Target, a bacterial rubredoxin-like domain-containing protein (the sequence may be one domain of it): MAFYRCLICGEIYMGSKGPTNCPFCGAGDKYLISAEKWADENITMGELSDISRKNLKKALQLEVNNAPFYRNAMMNTKNIELQGIFKYLSKVEAEHASTLKKILRCEPPAPESGKEAAFSDDIENLKAAHKREKEAVAFYRQAAKEATEERVRKVFTALSEIESDHVALEADGLK

Starting design, a minibinder of 69 residues: QEKFYLAKFYDAENDLYPTAYLIIDNGKEYVRIEWQNENGEDKVKIVEVPKGLTYKELVYIAYLEILKL

Structure prediction before any mutation:
């Protein structure tokens, strides 16, 4: 029985073998370590730089916007496969928000006006999601480069990889 | 009583998502495990533990109790 813990979101996996991705945040298996070796990097990180605090606040806002957007898309769709996909994306984005607020030690903001709203049409939702996720990938990559804190760099790097997977998923849905 | 978050788990063998907490109630300490079963019903397991265990010890106890589910 494997006892793994995610370096990104801090949640625990138990199974006969390690997963390919964290079931909570979607981070790749390279971020899953033996739970016995895991330590809360938020505690040892120290003070956030001004640029990382700004980038983390923007990231938290994006994730808080996207989670309810996906939930609303899930509720609007009549396609069973897309319903499952949107439900998964909503849960993953919520876990990202939880991870980011713990680094910031803040209460999460409300979604920005109109950003949580979804279309009734599946194609429009996939297009909107694809655009948001592509922009998120670019933002997270740049934020990782700007981070002086190893914890922050790791989180933004992982988020860029996770959102790249979402971009591919959404592109497939548009085909 | 006081309730402190410990960790969320994914139990891949049973497809369960338990959450573990430390409960402190009248000088006694407990590990509380909450989950939903396959029917969507809320379930709880509570185990008394020695006082003053470390975070890692509490998480490991939660792990062992989740293995029994």
């Amino acid at each position: 029985m494997a006892f793994y813990r995610c370096l990104i979101c801090g949640e625990i996996y138990m199974g006969s073998k390690g997963p390919t991705n964290c079931p909570f945040c979607g981070a790749g298996d390279k971020y899953l370590i033996s739970a016995e070796k895991w330590a809360d990097e938020n505690i040892t990180m120290g003070e956030l730089s001004d640029i990382s605090r700004k980038n983390l606040k923007k990231a938290l806002q994006l994730e808080v916007n996207n989670a309810p957007f996906y939930r609303n898309a899930m509720m609007n769709t009549k396609n069973i496969e897309l319903q499952g996909i949107f439900k998964y994306l909503s849960k993953v984005e919520a876990e990202h928000a939880s991870t980011l607020k713990k680094i910031l030690r803040c209460e999460p903001p409300a979604p920005e006006s109109g950003k949580e709203a979804a279309f009734s049409d599946d194609i429009e939702n996939l297009k909107a999601a694809h655009k948001r996720e592509k922009e998120a990938v670019a933002f997270y990559r740049q934020a990782a480069k700007e981070a002086t804190e190893e914890r922050v760099r790791k989180v933004f790097t992982a988020l860029s990889e996770i959102e790249s997977d979402h971009v591919a998923l959404e592109a497939d849905g548009l085909k | 009583q006081e309730k402190f978050y410990l960790a969320k788990f994914y139990d891949a063998e049973n497809d369960l998502y338990p959450t573990a907490y430390l409960i402190i109630d009248n000088g006694k300490e407990y590990v509380r495990i909450e989950w939903q079963n396959e029917n969507g019903e809320d379930k709880v397991k509570i185990v008394e533990v020695p006082k003053g265990l470390t975070y890692k010890e509490l998480v490991y106890i939660a792990y062992l109790e989740i293995l029994k589910l």

The site centred on a target strand running from Gly10 to Gly15. The binder's first strand and the adjoining loop paired with it, through backbone hydrogen bonds from binder Lys8, Tyr10 and Ala12 to target Ile12 and Met14. Binder Tyr10 also lay against target Tyr13, Pro23 and Phe24, while binder Phe9 and the binder's helix together covered a hydrophobic patch of target Met1, Phe3, Ile12 and Met14. The target's Arg5, Glu11 and Glu95 supplied charged partners.

All structures and outcomes here were computed rather than measured, with effects on binding inferred from the interfaces of modelled complexes. Each variant was made by editing the template, meaning the best binder so far.

## Variant 1: positions 10 and 63

Changing tyrosine 10 to leucine and tyrosine 63 to phenylalanine lowered predicted affinity. Both residues kept their target partners, but binder Lys8 lost its salt bridge to target Glu11, and binder Tyr17 left target Phe24. Leucine may have covered target Tyr13, Pro23 and Phe24 less well than a flat ring, although the two edits were not separated.

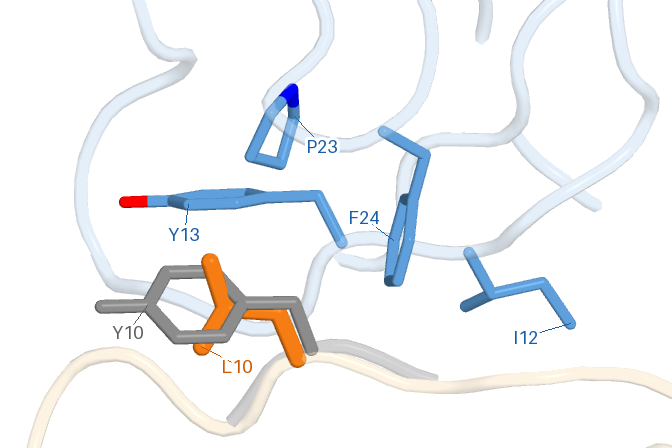
Tyrosine 10 to leucine, with the old side chain gray, the new one orange, and target Ile12, Tyr13, Pro23 and Phe24 blue. The close-ups each come from a single predicted structure, whose polar contacts are dashed; the discussion ignores those that don't recur across predictions.

## Variant 2: positions 12 and 66

Alanine 12 to isoleucine with isoleucine 66 to methionine was strongly disfavored by the calculation, which found no reliable binding arrangement. In the template, binder Ala12 touched target Tyr13 and paired its backbone with target Met14, on which binder Ile66 also rested. A branched residue in the loop might have disturbed that pairing, but either edit could have been responsible.

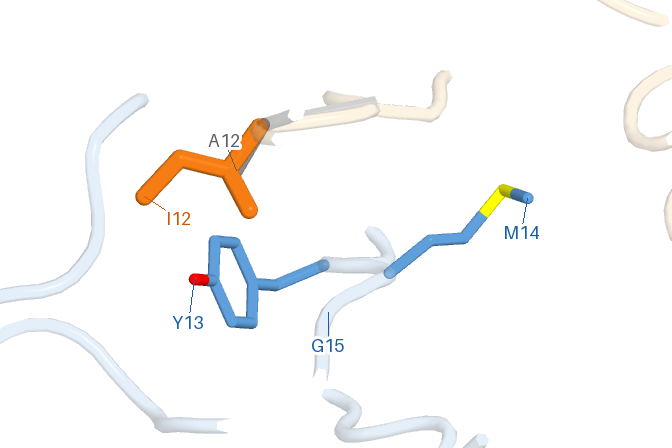
Alanine 12 to isoleucine, beside target Tyr13, Met14 and Gly15.

## Variant 3: positions 60 and 63

Tyrosine 60 to phenylalanine and tyrosine 63 to phenylalanine left predicted affinity about the same, and neither was kept. Both helix rings still met target Phe3, and binder Phe63 also reached target Met1, while the salt bridge from binder Lys8 to target Glu11 disappeared. The two hydroxyl groups apparently contributed little on this nonpolar surface.

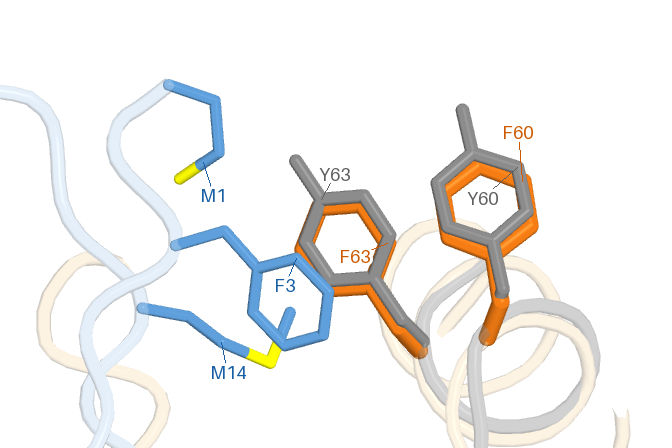
Tyrosines 60 and 63 to phenylalanine, with target Met1, Phe3 and Met14.

## Variant 4: positions 8 and 59

With lysine 8 to tyrosine and valine 59 to tryptophan, predicted affinity fell sharply. The binder could no longer be placed with confidence. Its Lys8 had formed salt bridges with target Glu11 and Glu95, and its Val59 had only grazed target Phe3, Arg5 and Ile12. Either the lost charge or crowding by the much larger tryptophan could have mattered.

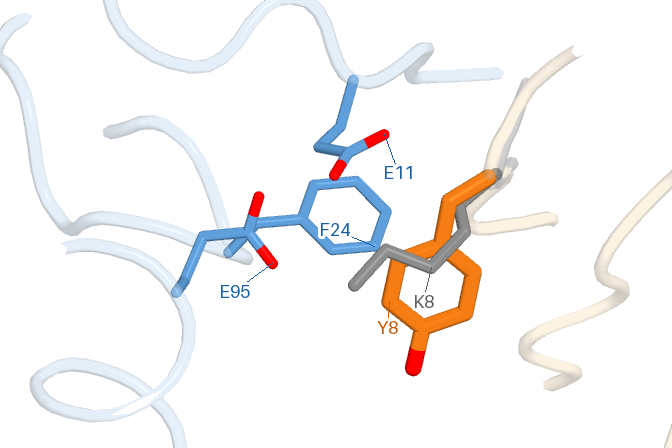
Lysine 8 to tyrosine, near target Glu11, Phe24 and Glu95.

## Variant 5: positions 9 and 59

The predicted effect of phenylalanine 9 to isoleucine and valine 59 to glutamine was strongly negative, and no dependable complex emerged. Binder Phe9 had covered target Ile12 and Met14. Removing its ring while placing a polar amide near target Phe3 and Ile12 plausibly weakened the same hydrophobic patch from both strand and helix.

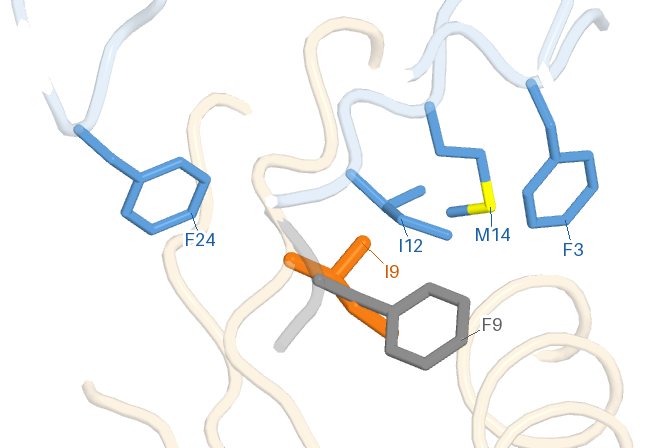
Phenylalanine 9 to isoleucine, with target Phe3, Ile12, Met14 and Phe24.

## Variant 6: positions 11 and 59

Aspartate 11 to tyrosine and valine 59 to isoleucine raised predicted affinity, and this variant became the template. Both old side chains had scarcely reached the target. Now binder Tyr11 lay against target Met1 and Met14, and binder Ile59 against target Ile12. Binder Glu13 also settled onto target Gly15 and Ser16.

The added packing probably outweighed two losses, binder Lys8's salt bridge with target Glu11 and binder Tyr60's contact with target Phe3. Isoleucine adds just one carbon to valine, which may have filled a space unsuited to bulky tryptophan or polar glutamine.

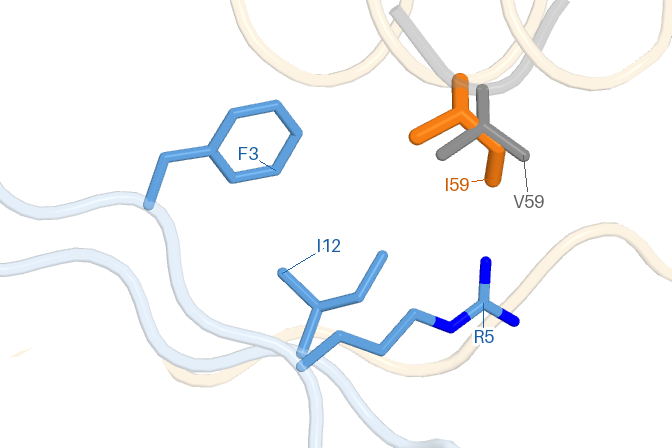
Valine 59 to isoleucine, facing target Phe3, Arg5 and Ile12.

## Variant 7: positions 10 and 63

Tyrosine 10 to phenylalanine with tyrosine 63 to tryptophan was expected to reduce affinity. Binder Phe10 retained the backbone pairing and packing of the tyrosine, and binder Trp63 still touched target Phe3 and Met14. The contacts did not explain the decrease.

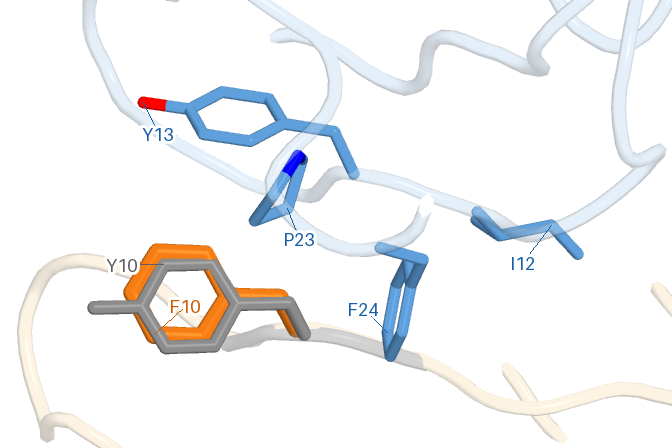
Tyrosine 10 to phenylalanine, with target Ile12, Tyr13, Pro23 and Phe24.

## Variant 8: positions 8 and 12

Lysine 8 to glutamine and alanine 12 to arginine had a roughly neutral predicted effect, so the template stood. Binder Gln8 lost the salt bridge to target Glu95 but kept the backbone bonds and the contact with target Phe24. Binder Arg12 made the same contacts as alanine. Unless the edits offset each other, that salt bridge was dispensable, and position 12 had room for a long side chain unbranched near the backbone.

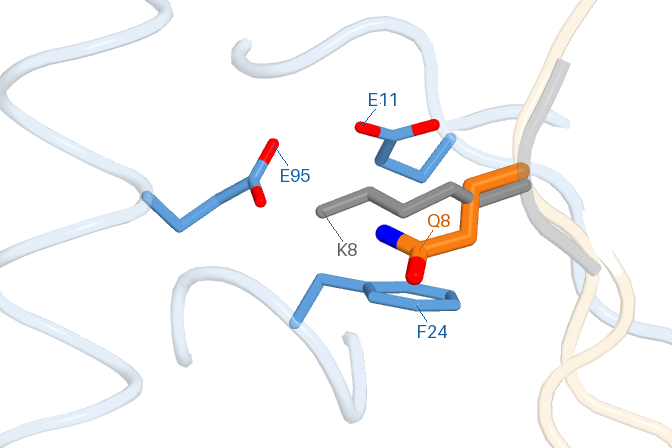
Lysine 8 to glutamine, near target Glu11, Phe24 and Glu95.

## Variant 9: positions 8 and 36

Lysine 8 to tyrosine with glutamine 36 to glutamate was favored by the calculation, and both edits entered the template. Binder Tyr8 kept the packing against target Glu11 and Phe24 and the pairing with target Ile12, but gave up the salt bridge. Binder Tyr5 lost its hydrogen bond to target Glu11. Position 36, on the binder's third strand, had no stable target contact before or after.

These contacts left the gain unexplained. The result did, however, make tryptophan 59 the likelier cause of the drop in variant 4.

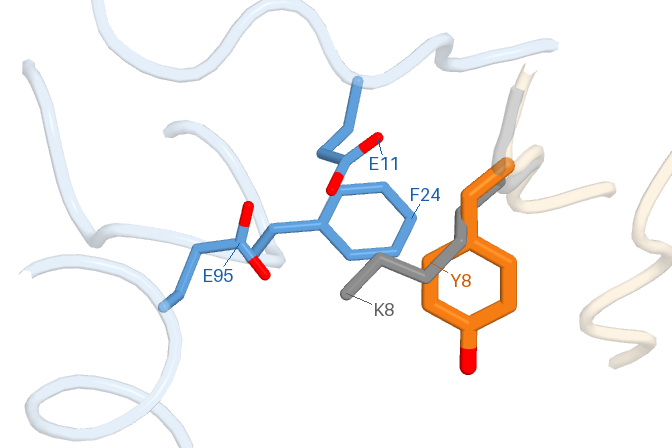
Lysine 8 to tyrosine, alongside target Glu11, Phe24 and Glu95.

## Variant 10: positions 13 and 55

After glutamate 13 to serine and tyrosine 55 to phenylalanine, predicted affinity decreased greatly. Binder Glu13 had rested on target Gly15 and Ser16, hydrogen bonding to the latter's backbone and side chain, whereas the short serine only brushed target Met1. Binder Phe55, lacking a hydroxyl, lost both the hydrogen bond and the packing with target Arg5. Two polar anchors went at once, and binder Ile59 also slipped off target Ile12.

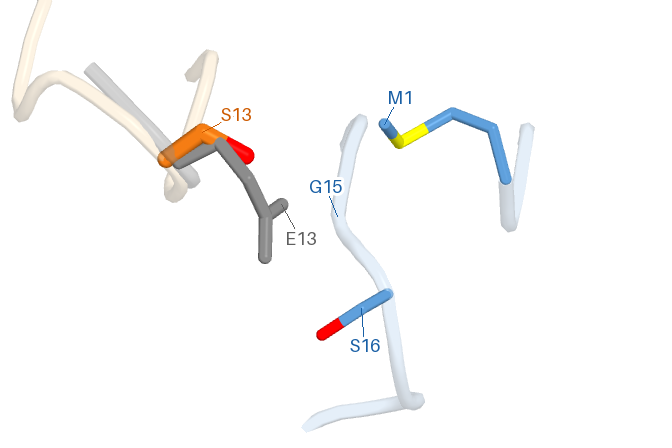
Glutamate 13 to serine, with target Met1, Gly15 and Ser16.

## Variant 11: positions 13 and 67

Glutamate 13 to arginine and leucine 67 to phenylalanine had a large negative predicted effect. Binder Arg13 lost the hydrogen bonds to target Ser16, and binder Phe67 kept target Met1 but lost Met14. Arginine has ample length but its side chain is a hydrogen bond donor, which suggested that the loop needed an acceptor as well as reach. The helix edit may have added to the cost.

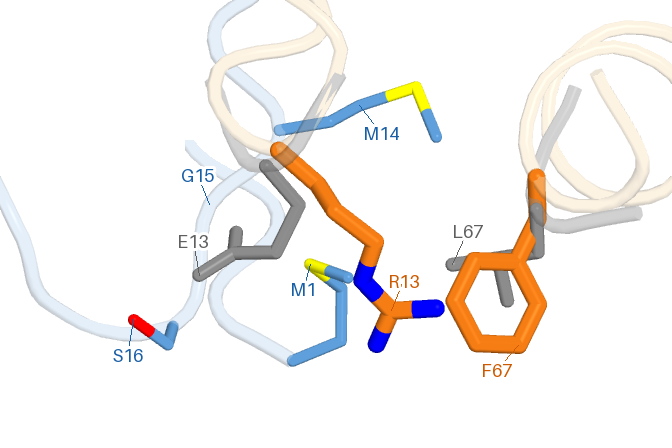
Glutamate 13 to arginine and leucine 67 to phenylalanine, with target Met1, Met14, Gly15 and Ser16.

## Variant 12: positions 8 and 55

With tyrosine 8 to lysine and tyrosine 55 to glutamate, predicted affinity increased, giving a new template. Binder Glu55 formed a salt bridge with target Arg5 in place of the tyrosine's hydrogen bond and packing, and the restored Lys8 regained target Glu95. Binder Tyr5 again bonded to target Glu11, and binder Tyr60 returned to target Phe3. Since lysine had seemed replaceable earlier, the new charge pair was the likelier source of the gain, though it was not tested alone.

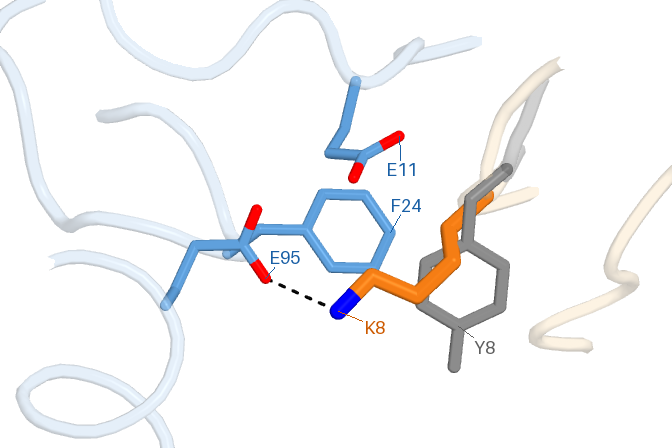
Tyrosine 8 to lysine, near target Glu11, Phe24 and Glu95.

## Variant 13: positions 10 and 63

Tyrosine 10 to phenylalanine with tyrosine 63 to leucine was disfavored by the calculation. Binder Phe10 preserved its contacts, but binder Leu63 no longer reached target Met1. Along the binder's helix, Ile59 and Tyr60 left target Phe3, Leu67 moved onto it, and Glu55 came near the like charge of target Asp40. The smaller residue may have shifted the helix, although a cost from losing the hydroxyl at position 10 remained possible.

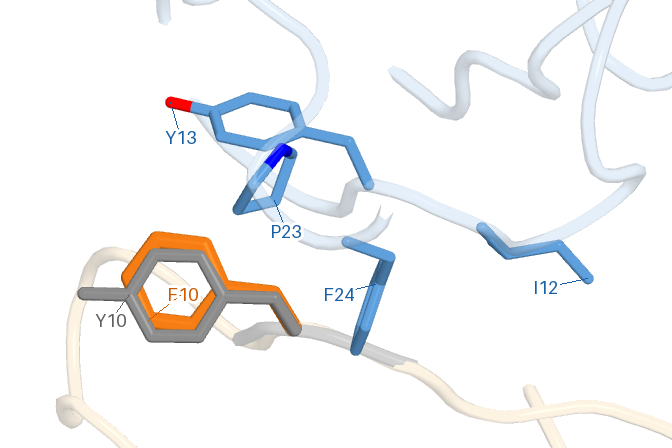
Tyrosine 10 to phenylalanine, beside target Ile12, Tyr13, Pro23 and Phe24.

## Variant 14: positions 8 and 63

Lysine 8 to asparagine and tyrosine 63 to valine were expected to reduce affinity. Binder Asn8 exchanged the salt bridge with target Glu95 for a hydrogen bond to target Glu11, and binder Val63 fell short of target Met1. Packing also lapsed between binder Ile59 and target Phe3, and between binder Glu13 and target Ser16. As with leucine, reduced coverage at position 63 was a plausible contributor.

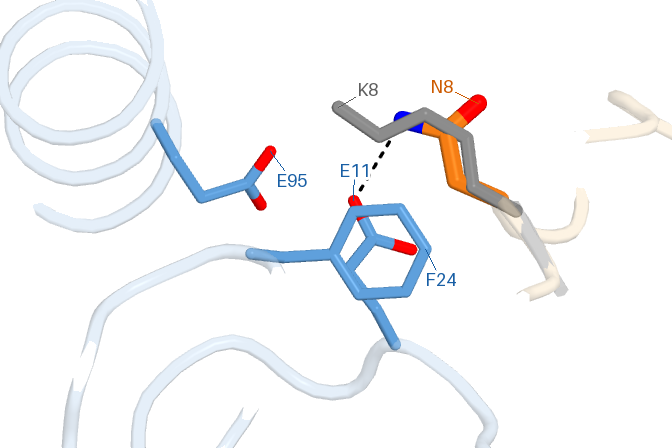
Lysine 8 to asparagine, with target Glu11, Phe24 and Glu95.

## Variant 15: positions 9 and 67

On changing phenylalanine 9 to tryptophan and leucine 67 to isoleucine, predicted affinity fell. Binder Trp9 added target Phe3 to its partners, but binder Tyr60 lost that same residue. Neither Ile67 nor Tyr63 of the binder reached target Met1. The larger ring may have gained its contact at the helix's expense, or the altered branching at position 67 may have fitted less well.

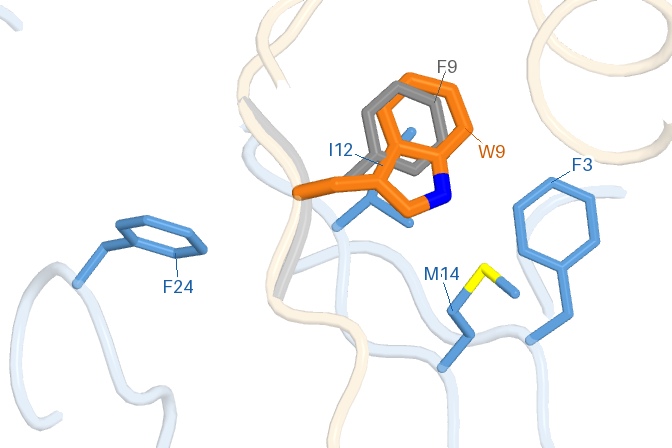
Phenylalanine 9 to tryptophan, among target Phe3, Ile12, Met14 and Phe24.

## Variant 16: positions 60 and 66

Tyrosine 60 to tryptophan with isoleucine 66 to threonine caused a steep fall in predicted affinity and left the binder's placement uncertain. Binder Tyr60 had touched target Phe3, and binder Ile66 target Met14. Both variants that replaced Ile66 ended this way, hinting that its shape mattered, but each carried a second edit.

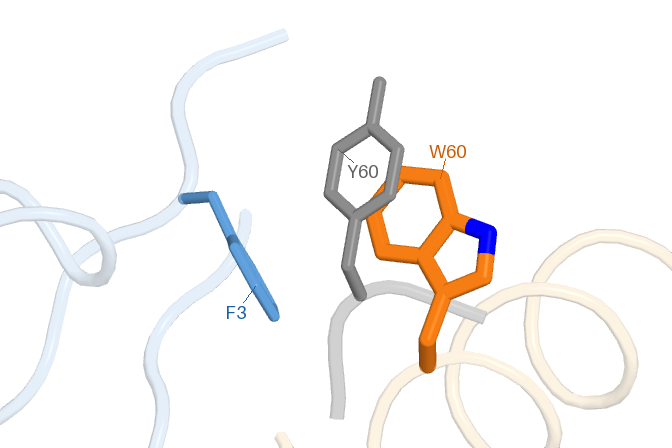
Tyrosine 60 to tryptophan, next to target Phe3.

## Variant 17: positions 11 and 35

The predicted effect of tyrosine 11 to aspartate and tryptophan 35 to tyrosine was negative. Binder Asp11 hardly reached target Met14, and binder Glu13 lost its contact with target Gly15 and its hydrogen bonds to target Ser16. This mirrored variant 6 and suggested that Tyr11 helped position the neighbouring loop. Binder position 35 made no lasting target contact, though an effect on the fold could not be excluded.

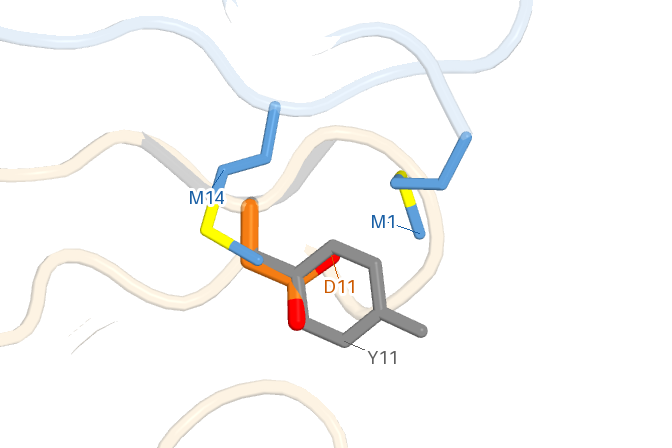
Tyrosine 11 to aspartate, with target Met1 and Met14.

## Variant 18: positions 13 and 55

Glutamate 13 to serine with glutamate 55 to lysine was heavily disfavored by the calculation. Binder Ser13 again failed to bond with target Ser16, and binder Lys55 put a positive charge beside target Arg5, turning a salt bridge into a likely repulsion. Binder Ile59 lost target Phe3 and Ile12, and binder Tyr63 lost target Met1, consistent with a loosened helix.

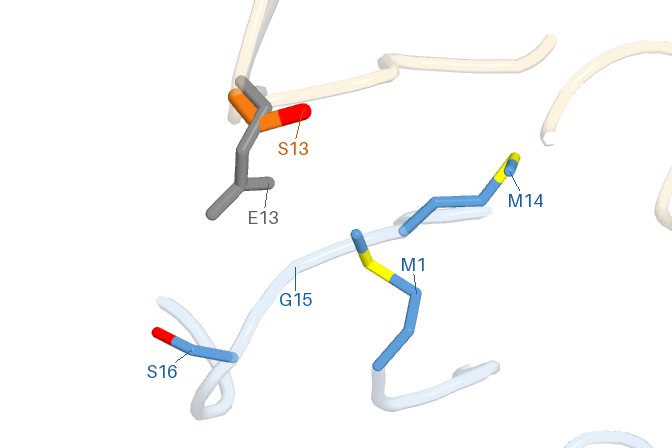
Glutamate 13 to serine, near target Met1, Met14, Gly15 and Ser16.

## The final design and the target's preferences

The best design was variant 12: QEKFYLAKFYYAENDLYPTAYLIIDNGKEYVRIEWENENGEDKVKIVEVPKGLTEKELIYIAYLEILKL

It carried aspartate 11 to tyrosine, glutamine 36 to glutamate, tyrosine 55 to glutamate and valine 59 to isoleucine. Its predicted affinity was far above that of the starting design. The interface was modelled with confidence and also included a hydrogen bond from binder Lys56 to the backbone of target Glu36.

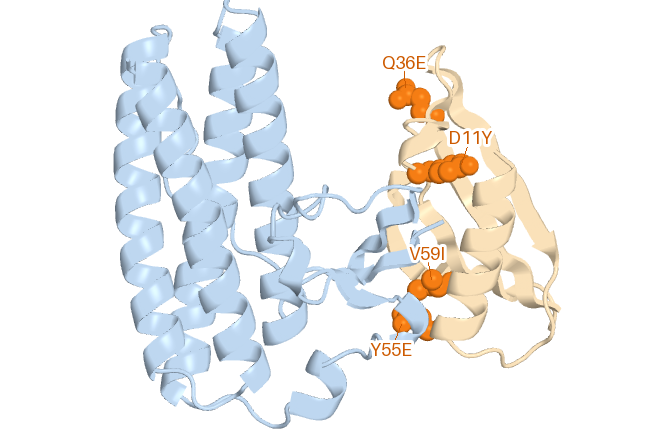
The whole final complex, with the target pale blue, the binder pale orange, and side chains that differ from the start as orange spheres.

The predictions favored a binder that paired its backbone with target Ile12 and Met14 through positions 8, 10 and 12, and covered the surrounding surface with rings at Phe9, Tyr10 and Tyr11. Binder position 8 was permissive, accepting lysine, glutamine or tyrosine. Over target Met1, Phe3, Ile12 and Met14, the preferred binder helix had medium aliphatic residues at 59, 66 and 67, and tyrosine or phenylalanine at 60 and 63. Two binder glutamates completed the interface, Glu13 accepting hydrogen bonds from target Ser16 and Glu55 pairing with target Arg5.

Because edits came in pairs, individual liabilities remained inferences. The predictions argued against serine or arginine at binder position 13, phenylalanine or a positive charge at 55, bulky or polar residues at 59, and smaller aliphatic residues at 63. They also disfavored variants with aspartate at 11, isoleucine at 12, tryptophan at 60 or 63, or any tested replacement of binder Phe9, Tyr10, Ile66 or Leu67.